Q: What is the target, and where does the binder sit on it?

A: The target is an anti-sigma factor antagonist from Streptomyces, or possibly one domain of it. The site combines a largely hydrophobic helical surface with neighboring loops, and has polar and charged groups around it. A 65-residue minibinder lays its first two helices against it. Every structure here, and every gain, loss or lack of effect, is a computational estimate rather than a measurement.

Q: Here is the target sequence: MAKEQMTDNARPEQPGRLSTATTVTDGVQVVTLAGEIDHNNSGQLTHALRADGADQPRVVIDMSQVTFMDSSGINILIAAHQELTAAGGWLRLAAPTGAVLRVLQLVGVDQFIECHPTLAEALPH

And here is the starting binder, our first baseline: SNLTWLERRLEILKDGARRVVAAVEAGDPFSPKDVDFGVYLLEMVAAKDPSFLPDLEAFKKHFGV

Backbone model:
Amino acid sequence: MAKEQMTDNARPEQPGRLSTATTVTDGVQVVTLAGEIDHNNSGQLTHALRADGADQPRVVIDMSQVTFMDSSGINILIAAHQELTAAGGWLRLAAPTGAVLRVLQLVGVDQFIECHPTLAEALPH
Amino acid sequence: SNLTWLERRLEILKDGARRVVAAVEAGDPFSPKDVDFGVYLLEMVAAKDPSFLPDLEAFKKHFGV
Repeated sequence: MAKEQMTDNARPEQPGRLSTATTVTDGVQVVTLAGEIDHNNSGQLTHALRADGADQPRVVIDMSQVTFMDSSGINILIAAHQELTAAGGWLRLAAPTGAVLRVLQLVGVDQFIECHPTLAEALPH
Repeated sequence: SNLTWLERRLEILKDGARRVVAAVEAGDPFSPKDVDFGVYLLEMVAAKDPSFLPDLEAFKKHFGV
């Protein structure tokens, strides 16, 4: 790892960065997240999860690279669950990690949004 | 039911806030990140339902935040 000194002038790297990437395979949208989810970047998550009028949208969020999530993230997951379910589809979470899994369980989101330990298990059979 | 999506989401978040409060009362350990999460959740809920303000204040007092 490069030292913390000015070895690289990379800007605009910021605390709480979130990257999103979306693929569609066999009618399932897989949204891959990396980094941290907080109120400063939650719009990226909202945008990635919008249904856009899709009929019976099927969405899996791969959370394996998400290291932190605050209550704004929880709020967005609930909103996405409501929207996708109303459109006849569903939302599933794959591979939430330690801190993220903890807050999902603490709030009880895992009781109504399917959480699977791996991406493969979250995908439909 | 006459509940809207926003009202239903608020009720889910309120249930989550009640679970957080119950976890504290049960002595479940909270990391600093869990405490930060709990404060933000309780603030979000209390902004829409002030009956949660005592829970927010007690939570913050318990953890010294």

What does the first step, Asp34→Gln in the binder's second helix, do?

A: Predicted binding is greatly reduced. Asp34 lies against the target's Arg102 and forms a salt bridge with it. Glutamine is neutral, so losing that charge pairing is a plausible cause, though the variant cannot be placed reliably on the target.

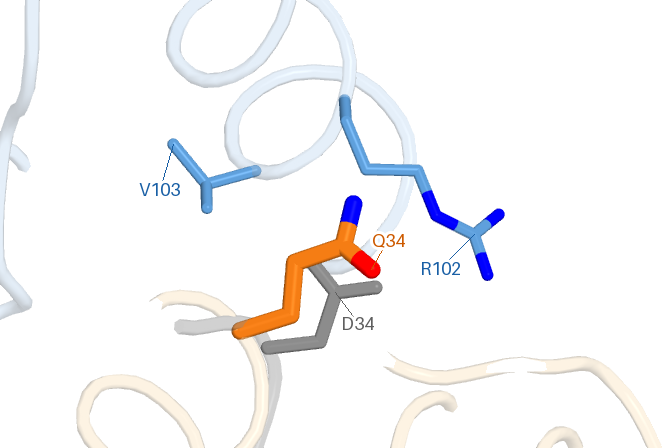
Asp34→Gln near target Arg102 and Val103, with the old side chain gray, the new one orange and target residues blue. Throughout, dashed lines are the polar contacts of just the one model drawn; the discussion ignores those that don't recur across predictions.

Q: What about Leu13→Phe/Phe37→Leu/Leu41→Phe, across both helices?

A: This variant is far inferior by the score. In the baseline, Leu13 touches target Ile78, Leu41 touches target Ser71, and Phe37 nestles among target Asp70, Ser71, Ile74, Val103 and Val107. All three positions stay hydrophobic, which suggests that shape matters, but without a dependable model no single change can be blamed.

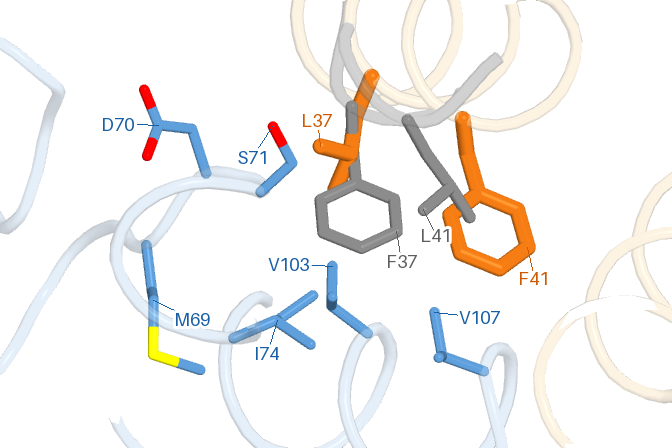
Phe37→Leu/Leu41→Phe beside target Asp70, Ser71, Ile74 and Val103.

Q: How does Ile12→Val/Phe30→Val/Lys33→Phe fare?

A: It is expected to reduce affinity sharply. Ile12, in the first helix, meets target Ile78 and Phe112; Phe30, in the connecting loop, covers target Leu106; and Lys33, in the second helix, rests on target Phe68. The smaller valines may leave gaps, but the variant's placement is too uncertain to tell.

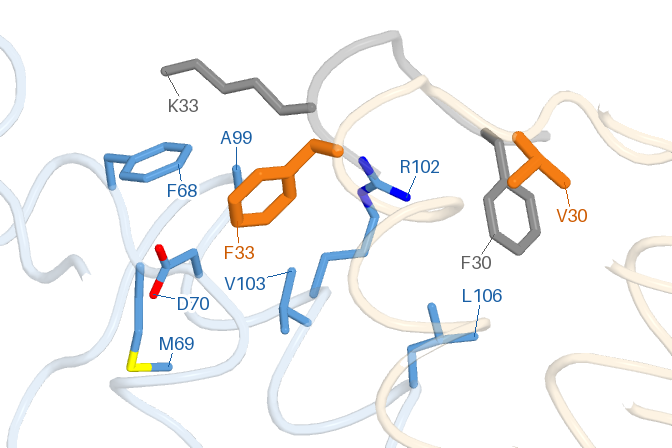
Phe30→Val/Lys33→Phe with target Phe68, Arg102 and Leu106.

Q: And Arg19→Met alone, in the first helix?

A: Predicted binding is much reduced, and no trustworthy complex emerges. Arg19 hydrogen-bonds to the backbone of target Gln105, Leu106 and Val107, at the end of a helix. Methionine is also long and flexible, but lacks the charge and hydrogen-bond donors that probably suit this spot.

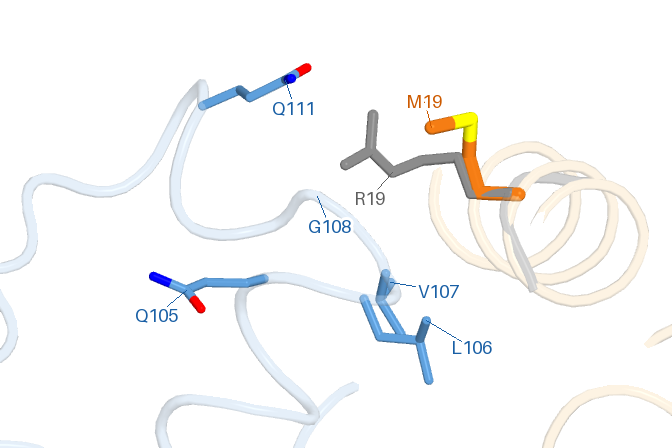
Arg19→Met, laid onto the baseline pose, near target Gln105, Leu106 and Val107.

Q: What comes of Arg9→Ser/Arg19→Asn/Phe37→Ile?

A: It is inferior by the score. Arg9, in the first helix, hydrogen-bonds to target Asn75 and Gln82, whereas serine touches target Phe112 instead. Asn19 finds no lasting partner, and Ile37 misses target Ile74 and Val107. The binder shifts, perhaps because the shorter side chains cannot reach the original contacts.

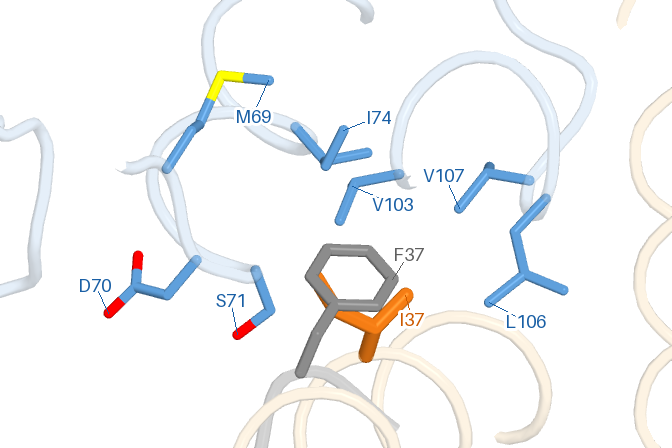
Phe37→Ile among target Asp70, Ser71, Ile74, Val103 and Val107.

Q: And Arg9→Ser/Pro29→Asp/Phe37→Ala?

A: Here predicted binding is strongly reduced. The binder shifts again, and Ser9 lacks arginine's hydrogen bonds. In the loop, Pro29's backbone hydrogen bond to target Arg102 disappears with aspartate. Ala37 reaches only target Val103, probably leaving much of the ring's space empty, although the three effects cannot be separated.

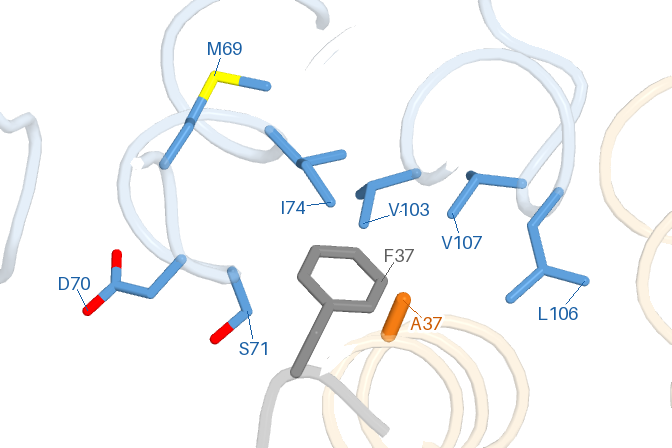
Phe37→Ala with target Ser71, Ile74, Val103 and Val107.

Q: What does Trp5→Pro do, near the start of the first helix?

A: Predicted binding is greatly improved, and this becomes the baseline. Proline keeps the backbone hydrogen bond to target Gln82 while giving up tryptophan's contacts with target Glu83 and Ala86, so the contacts do not explain the gain. Proline often suits a helix's first turn, and may steady this end of the binder.

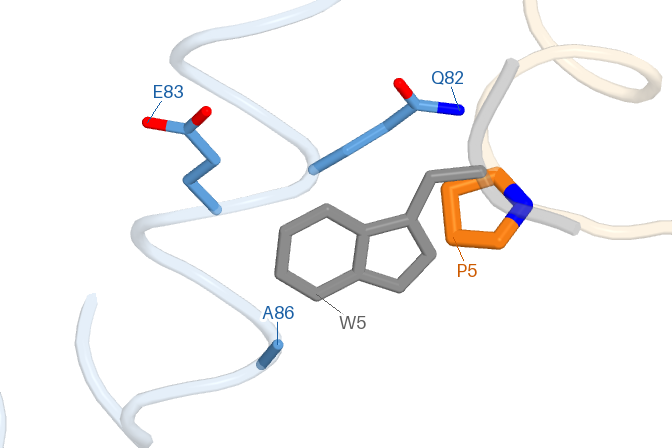
Trp5→Pro beside target Gln82, Glu83 and Ala86.

Q: With Pro5 carried forward, what about Met44→Lys in the second helix?

A: That is expected to reduce affinity substantially. Methionine rests against target Ser71, while lysine only grazes Ser71 and Ser72, and the binder's Leu13 loses target Ile78. A charged tip may favor water over this uncharged patch.

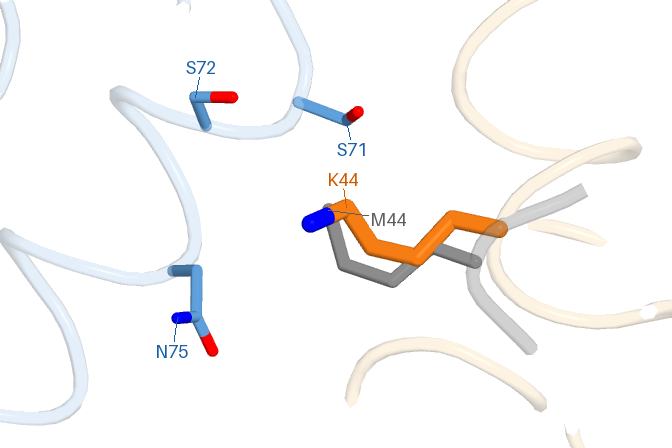
Met44→Lys near target Ser71, Ser72 and Asn75.

Q: How does Arg9→Pro/Arg19→Ala/Phe37→Leu compare?

A: By the score it is far inferior, with no reliable bound arrangement. It removes both arginines' hydrogen-bonding groups and the ring that sits by target Ile74 and Val103. Proline this far into a helix may also distort it.

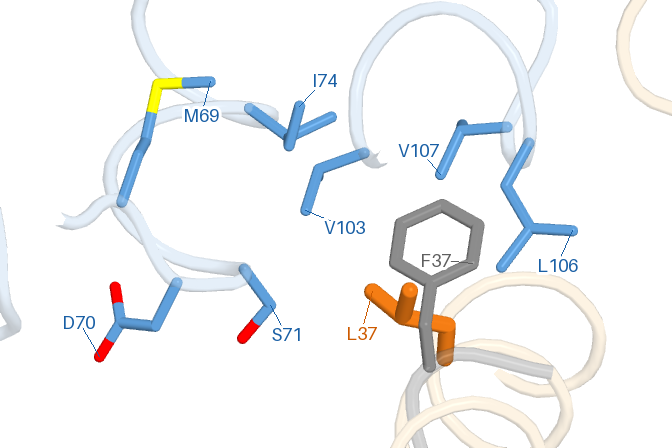
Phe37→Leu among target Ser71, Ile74, Val103 and Val107.

Q: What happens with Arg9→Leu/Ile12→Val/Phe37→Val?

A: Predicted binding is reduced. Leu9 touches target Gln82 and Phe112 but cannot make arginine's hydrogen bonds. Val12 trades target Ile78 for Gly108 and Gln111, and Val37 retains only target Val103. The binder also moves, bringing its Asp36 near target Asp70, where repulsion may offset a new hydrogen bond to the backbone of target Ser71.

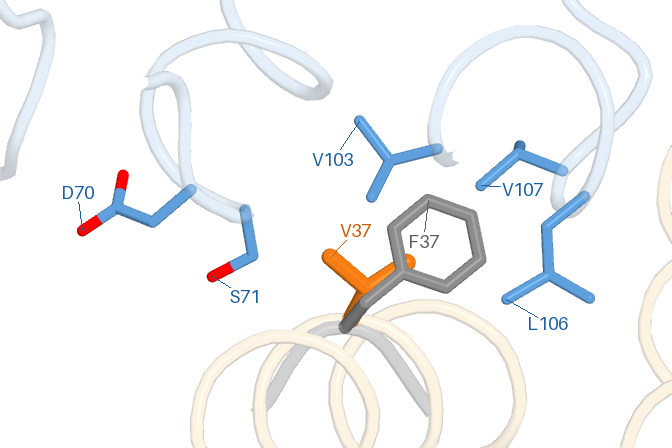
Phe37→Val, with the old binder laid onto the new pose, near target Asp70, Ser71 and Val103.

Q: And Gly16→Met, in the first helix?

A: It is much inferior by the score. Glycine scarcely reaches target Leu106 and Val107, whereas methionine settles against target Ile74 and Val107. Meanwhile, the binder's Arg19 exchanges its hydrogen bonds to the backbone of target Gln105 and Leu106 for one to target Gln111. In this setting, that exchange may cost more than the added packing returns.

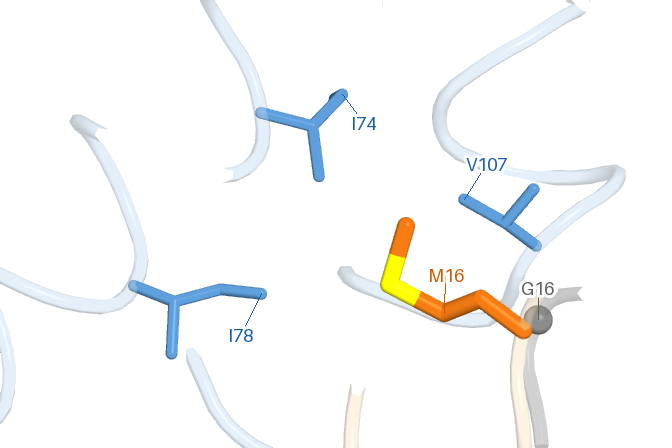
Gly16→Met beside target Ile74, Ile78 and Val107.

Q: What is the effect of Arg19→Ser/Phe37→Lys/Met44→Asn?

A: Predicted binding is heavily reduced, and the variant has no convincing position on the target. Serine is probably too short to reach the target backbone that Arg19 engages. Lysine brings a charge to where Phe37 meets the hydrophobic target residues Ile74, Val103 and Val107, and asparagine offers less bulk than methionine beside target Ser71. Any of these could contribute.

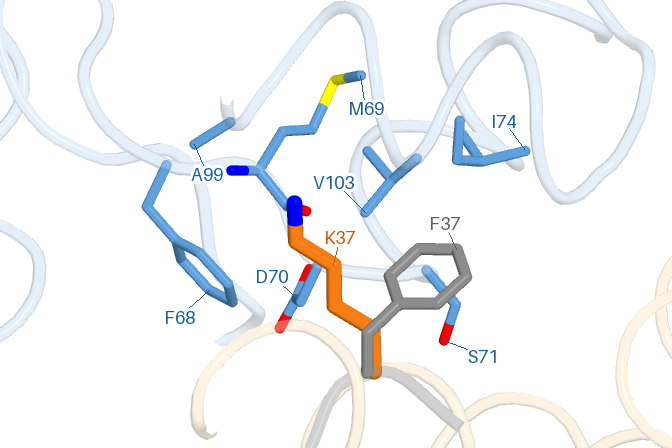
Phe37→Lys, laid onto the baseline pose, among target Phe68, Asp70, Ile74 and Val103.

Q: What about Leu6→Glu/Gly16→Met/Asp36→Arg?

A: This combination is expected to enhance affinity, and all three changes join the baseline. Asp36, in the second helix, has no stable partner, but Arg36 forms salt bridges with target Glu36 and Asp38 and leans on target Phe68, which the binder's Phe37 now touches too. Met16 again meets target Ile74 and Val107, Arg19 again turns to target Gln111, and binder position 6 makes no lasting contact before or after.

Since Met16 alone is unfavorable, the difference involves at least one of the other changes. Replacing a negative charge with a positive one beside an acidic loop is the likeliest reason, but Arg36 is not isolated from Glu6.

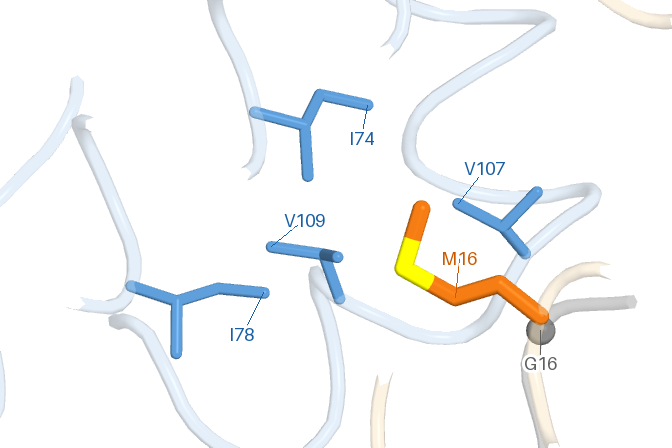
Gly16→Met with target Ile74, Ile78, Val107 and Val109.

Q: From this baseline, how does Arg8→Gln/Asp34→Trp/Leu41→Ile do?

A: It is far inferior by the score, and its complex cannot be modelled with confidence. Arg8, in the first helix, only brushes target Gln82, and Leu41 rests on target Ser71. Tryptophan puts a bulky, neutral ring in place of the aspartate paired with target Arg102. That change is a likely contributor, given the result for Asp34→Gln alone, though the others may share the cost.

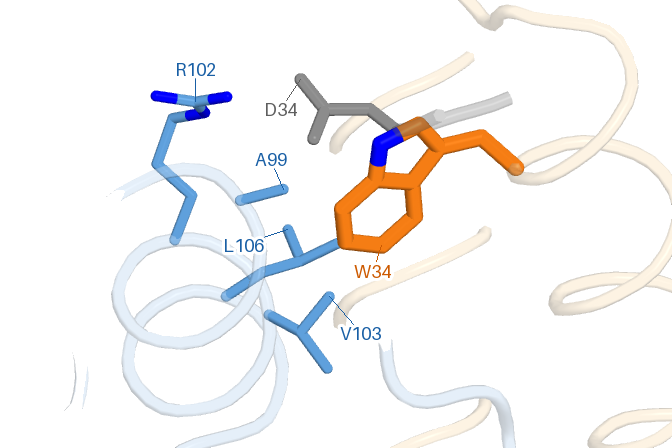
Asp34→Trp near target Ala99, Arg102, Val103 and Leu106.

Q: What does Met16→Leu do?

A: It is expected to reduce affinity considerably. Leucine keeps the contact with target Val107 but loses target Ile74. Elsewhere, the binder's Leu13 picks up target Ile78, while Phe37 parts from target Phe68. Both side chains are hydrophobic, so methionine's longer, unbranched shape probably fits this space better.

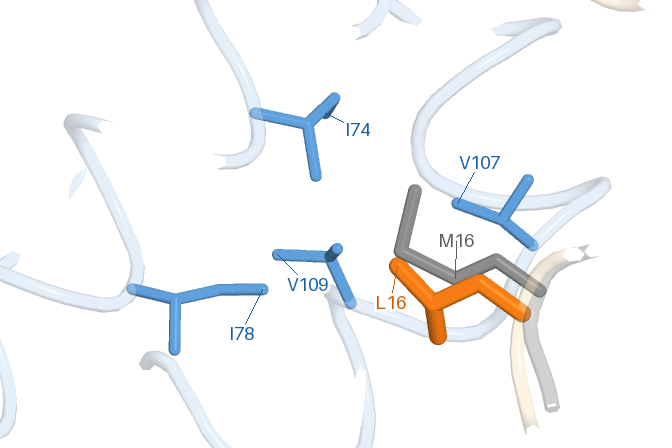
Met16→Leu beside target Ile74, Ile78, Val107 and Val109.

Q: And Arg19→Lys?

A: Predicted binding is essentially unchanged, and the baseline keeps arginine. Lysine still lies along target Val107, but gives up the contact with target Gly108 and the hydrogen bond to target Gln111, so those seem dispensable here. Set beside the poor showing of methionine in the starting binder, this suggests that a long, positively charged side chain is what counts. Such a charge would suit the exposed backbone carbonyls at the end of a target helix.

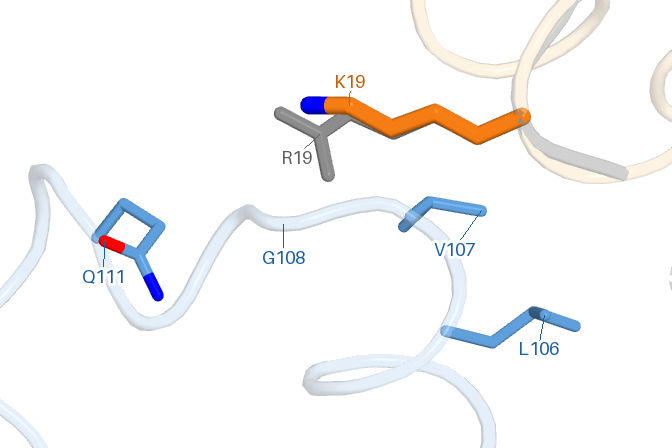
Arg19→Lys near target Leu106, Val107, Gly108 and Gln111.

Q: What comes of Phe30→Trp/Lys33→Arg/Arg36→Met?

A: By the score, the result is much inferior. Trp30 covers target Leu106 just as phenylalanine does. Arg33 stays on target Phe68 and gains a salt bridge with target Glu36, but lacks lysine's hydrogen bond to the backbone of target Thr67. Met36 makes no lasting contact, so both of Arg36's salt bridges are gone, and the binder's Pro29 loses its hydrogen bond to target Arg102. The new charge pair apparently cannot make up for these losses.

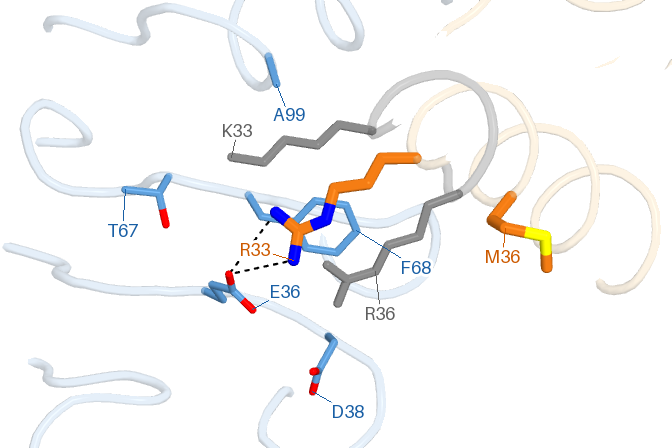
Lys33→Arg/Arg36→Met with target Glu36, Asp38, Thr67 and Phe68.

Q: How does Pro29→Trp/Phe37→Tyr/Tyr40→Gln fare?

A: Predicted binding is sharply reduced. Trp29 merely skims target Arg102, without proline's backbone hydrogen bond. Tyr37 keeps only target Asp70 and Val103 from phenylalanine's broad set of neighbors, perhaps because its hydroxyl fits poorly in a snug, mostly nonpolar space. In the second helix, Gln40 loses tyrosine's contact with target His39 but hydrogen-bonds to target Ser71. The share of each change remains uncertain.

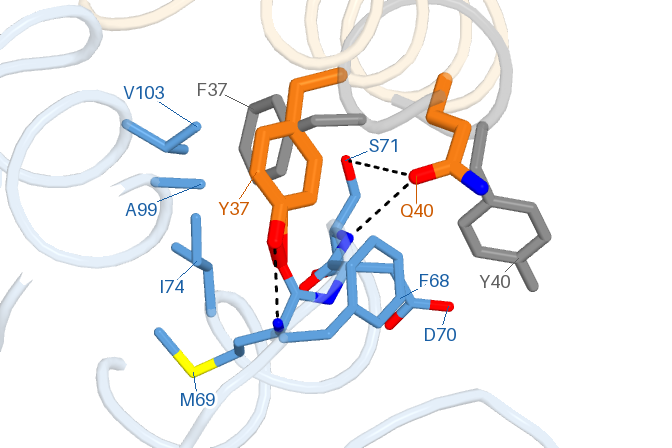
Phe37→Tyr/Tyr40→Gln among target Phe68, Asp70, Ser71, Ile74 and Val103.

Q: Which design ranks highest overall?

A: The one carrying Trp5→Pro/Leu6→Glu/Gly16→Met/Asp36→Arg. It is far superior to the starting binder by the score, and its interface is predicted with confidence.

Its sequence is: SNLTPEERRLEILKDMARRVVAAVEAGDPFSPKDVRFGVYLLEMVAAKDPSFLPDLEAFKKHFGV

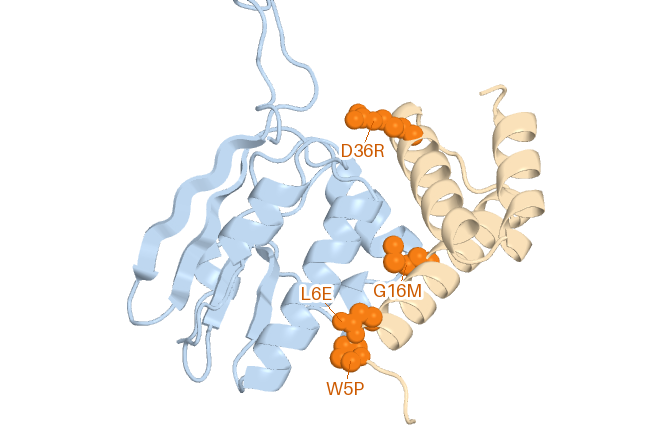
The whole final complex, with the target pale blue, the binder pale orange and the side chains that differ from the start as orange spheres.

Q: So what does this target want from a binder?

A: The predictions favor a closely fitted hydrophobic center with matching charges around it. At the center, the binder's Phe37 sits between the target's Phe68 to Ile74 stretch and its Val103 and Val107. Every variant replacing that ring ranks lower, although each also carries other changes. The binder's Ile12 and Phe30 extend the nonpolar contact to target Ile78, Phe112 and Leu106. At binder position 16, methionine is preferred to leucine, but it comes out ahead of the glycine design only alongside Glu6 and Arg36.

Around the rim, the favored binder has an acidic Asp34 facing target Arg102, a basic Arg36 facing target Glu36 and Asp38, and arginine or lysine at position 19 beside target Val107. Arg9 supplies hydrogen bonds to target Asn75 and Gln82, and proline is strongly preferred to tryptophan at position 5.

The predictions argue against neutralizing binder positions 19, 34 or 36, placing lysine at position 44, and putting a smaller, charged or hydroxyl-bearing side chain at position 37.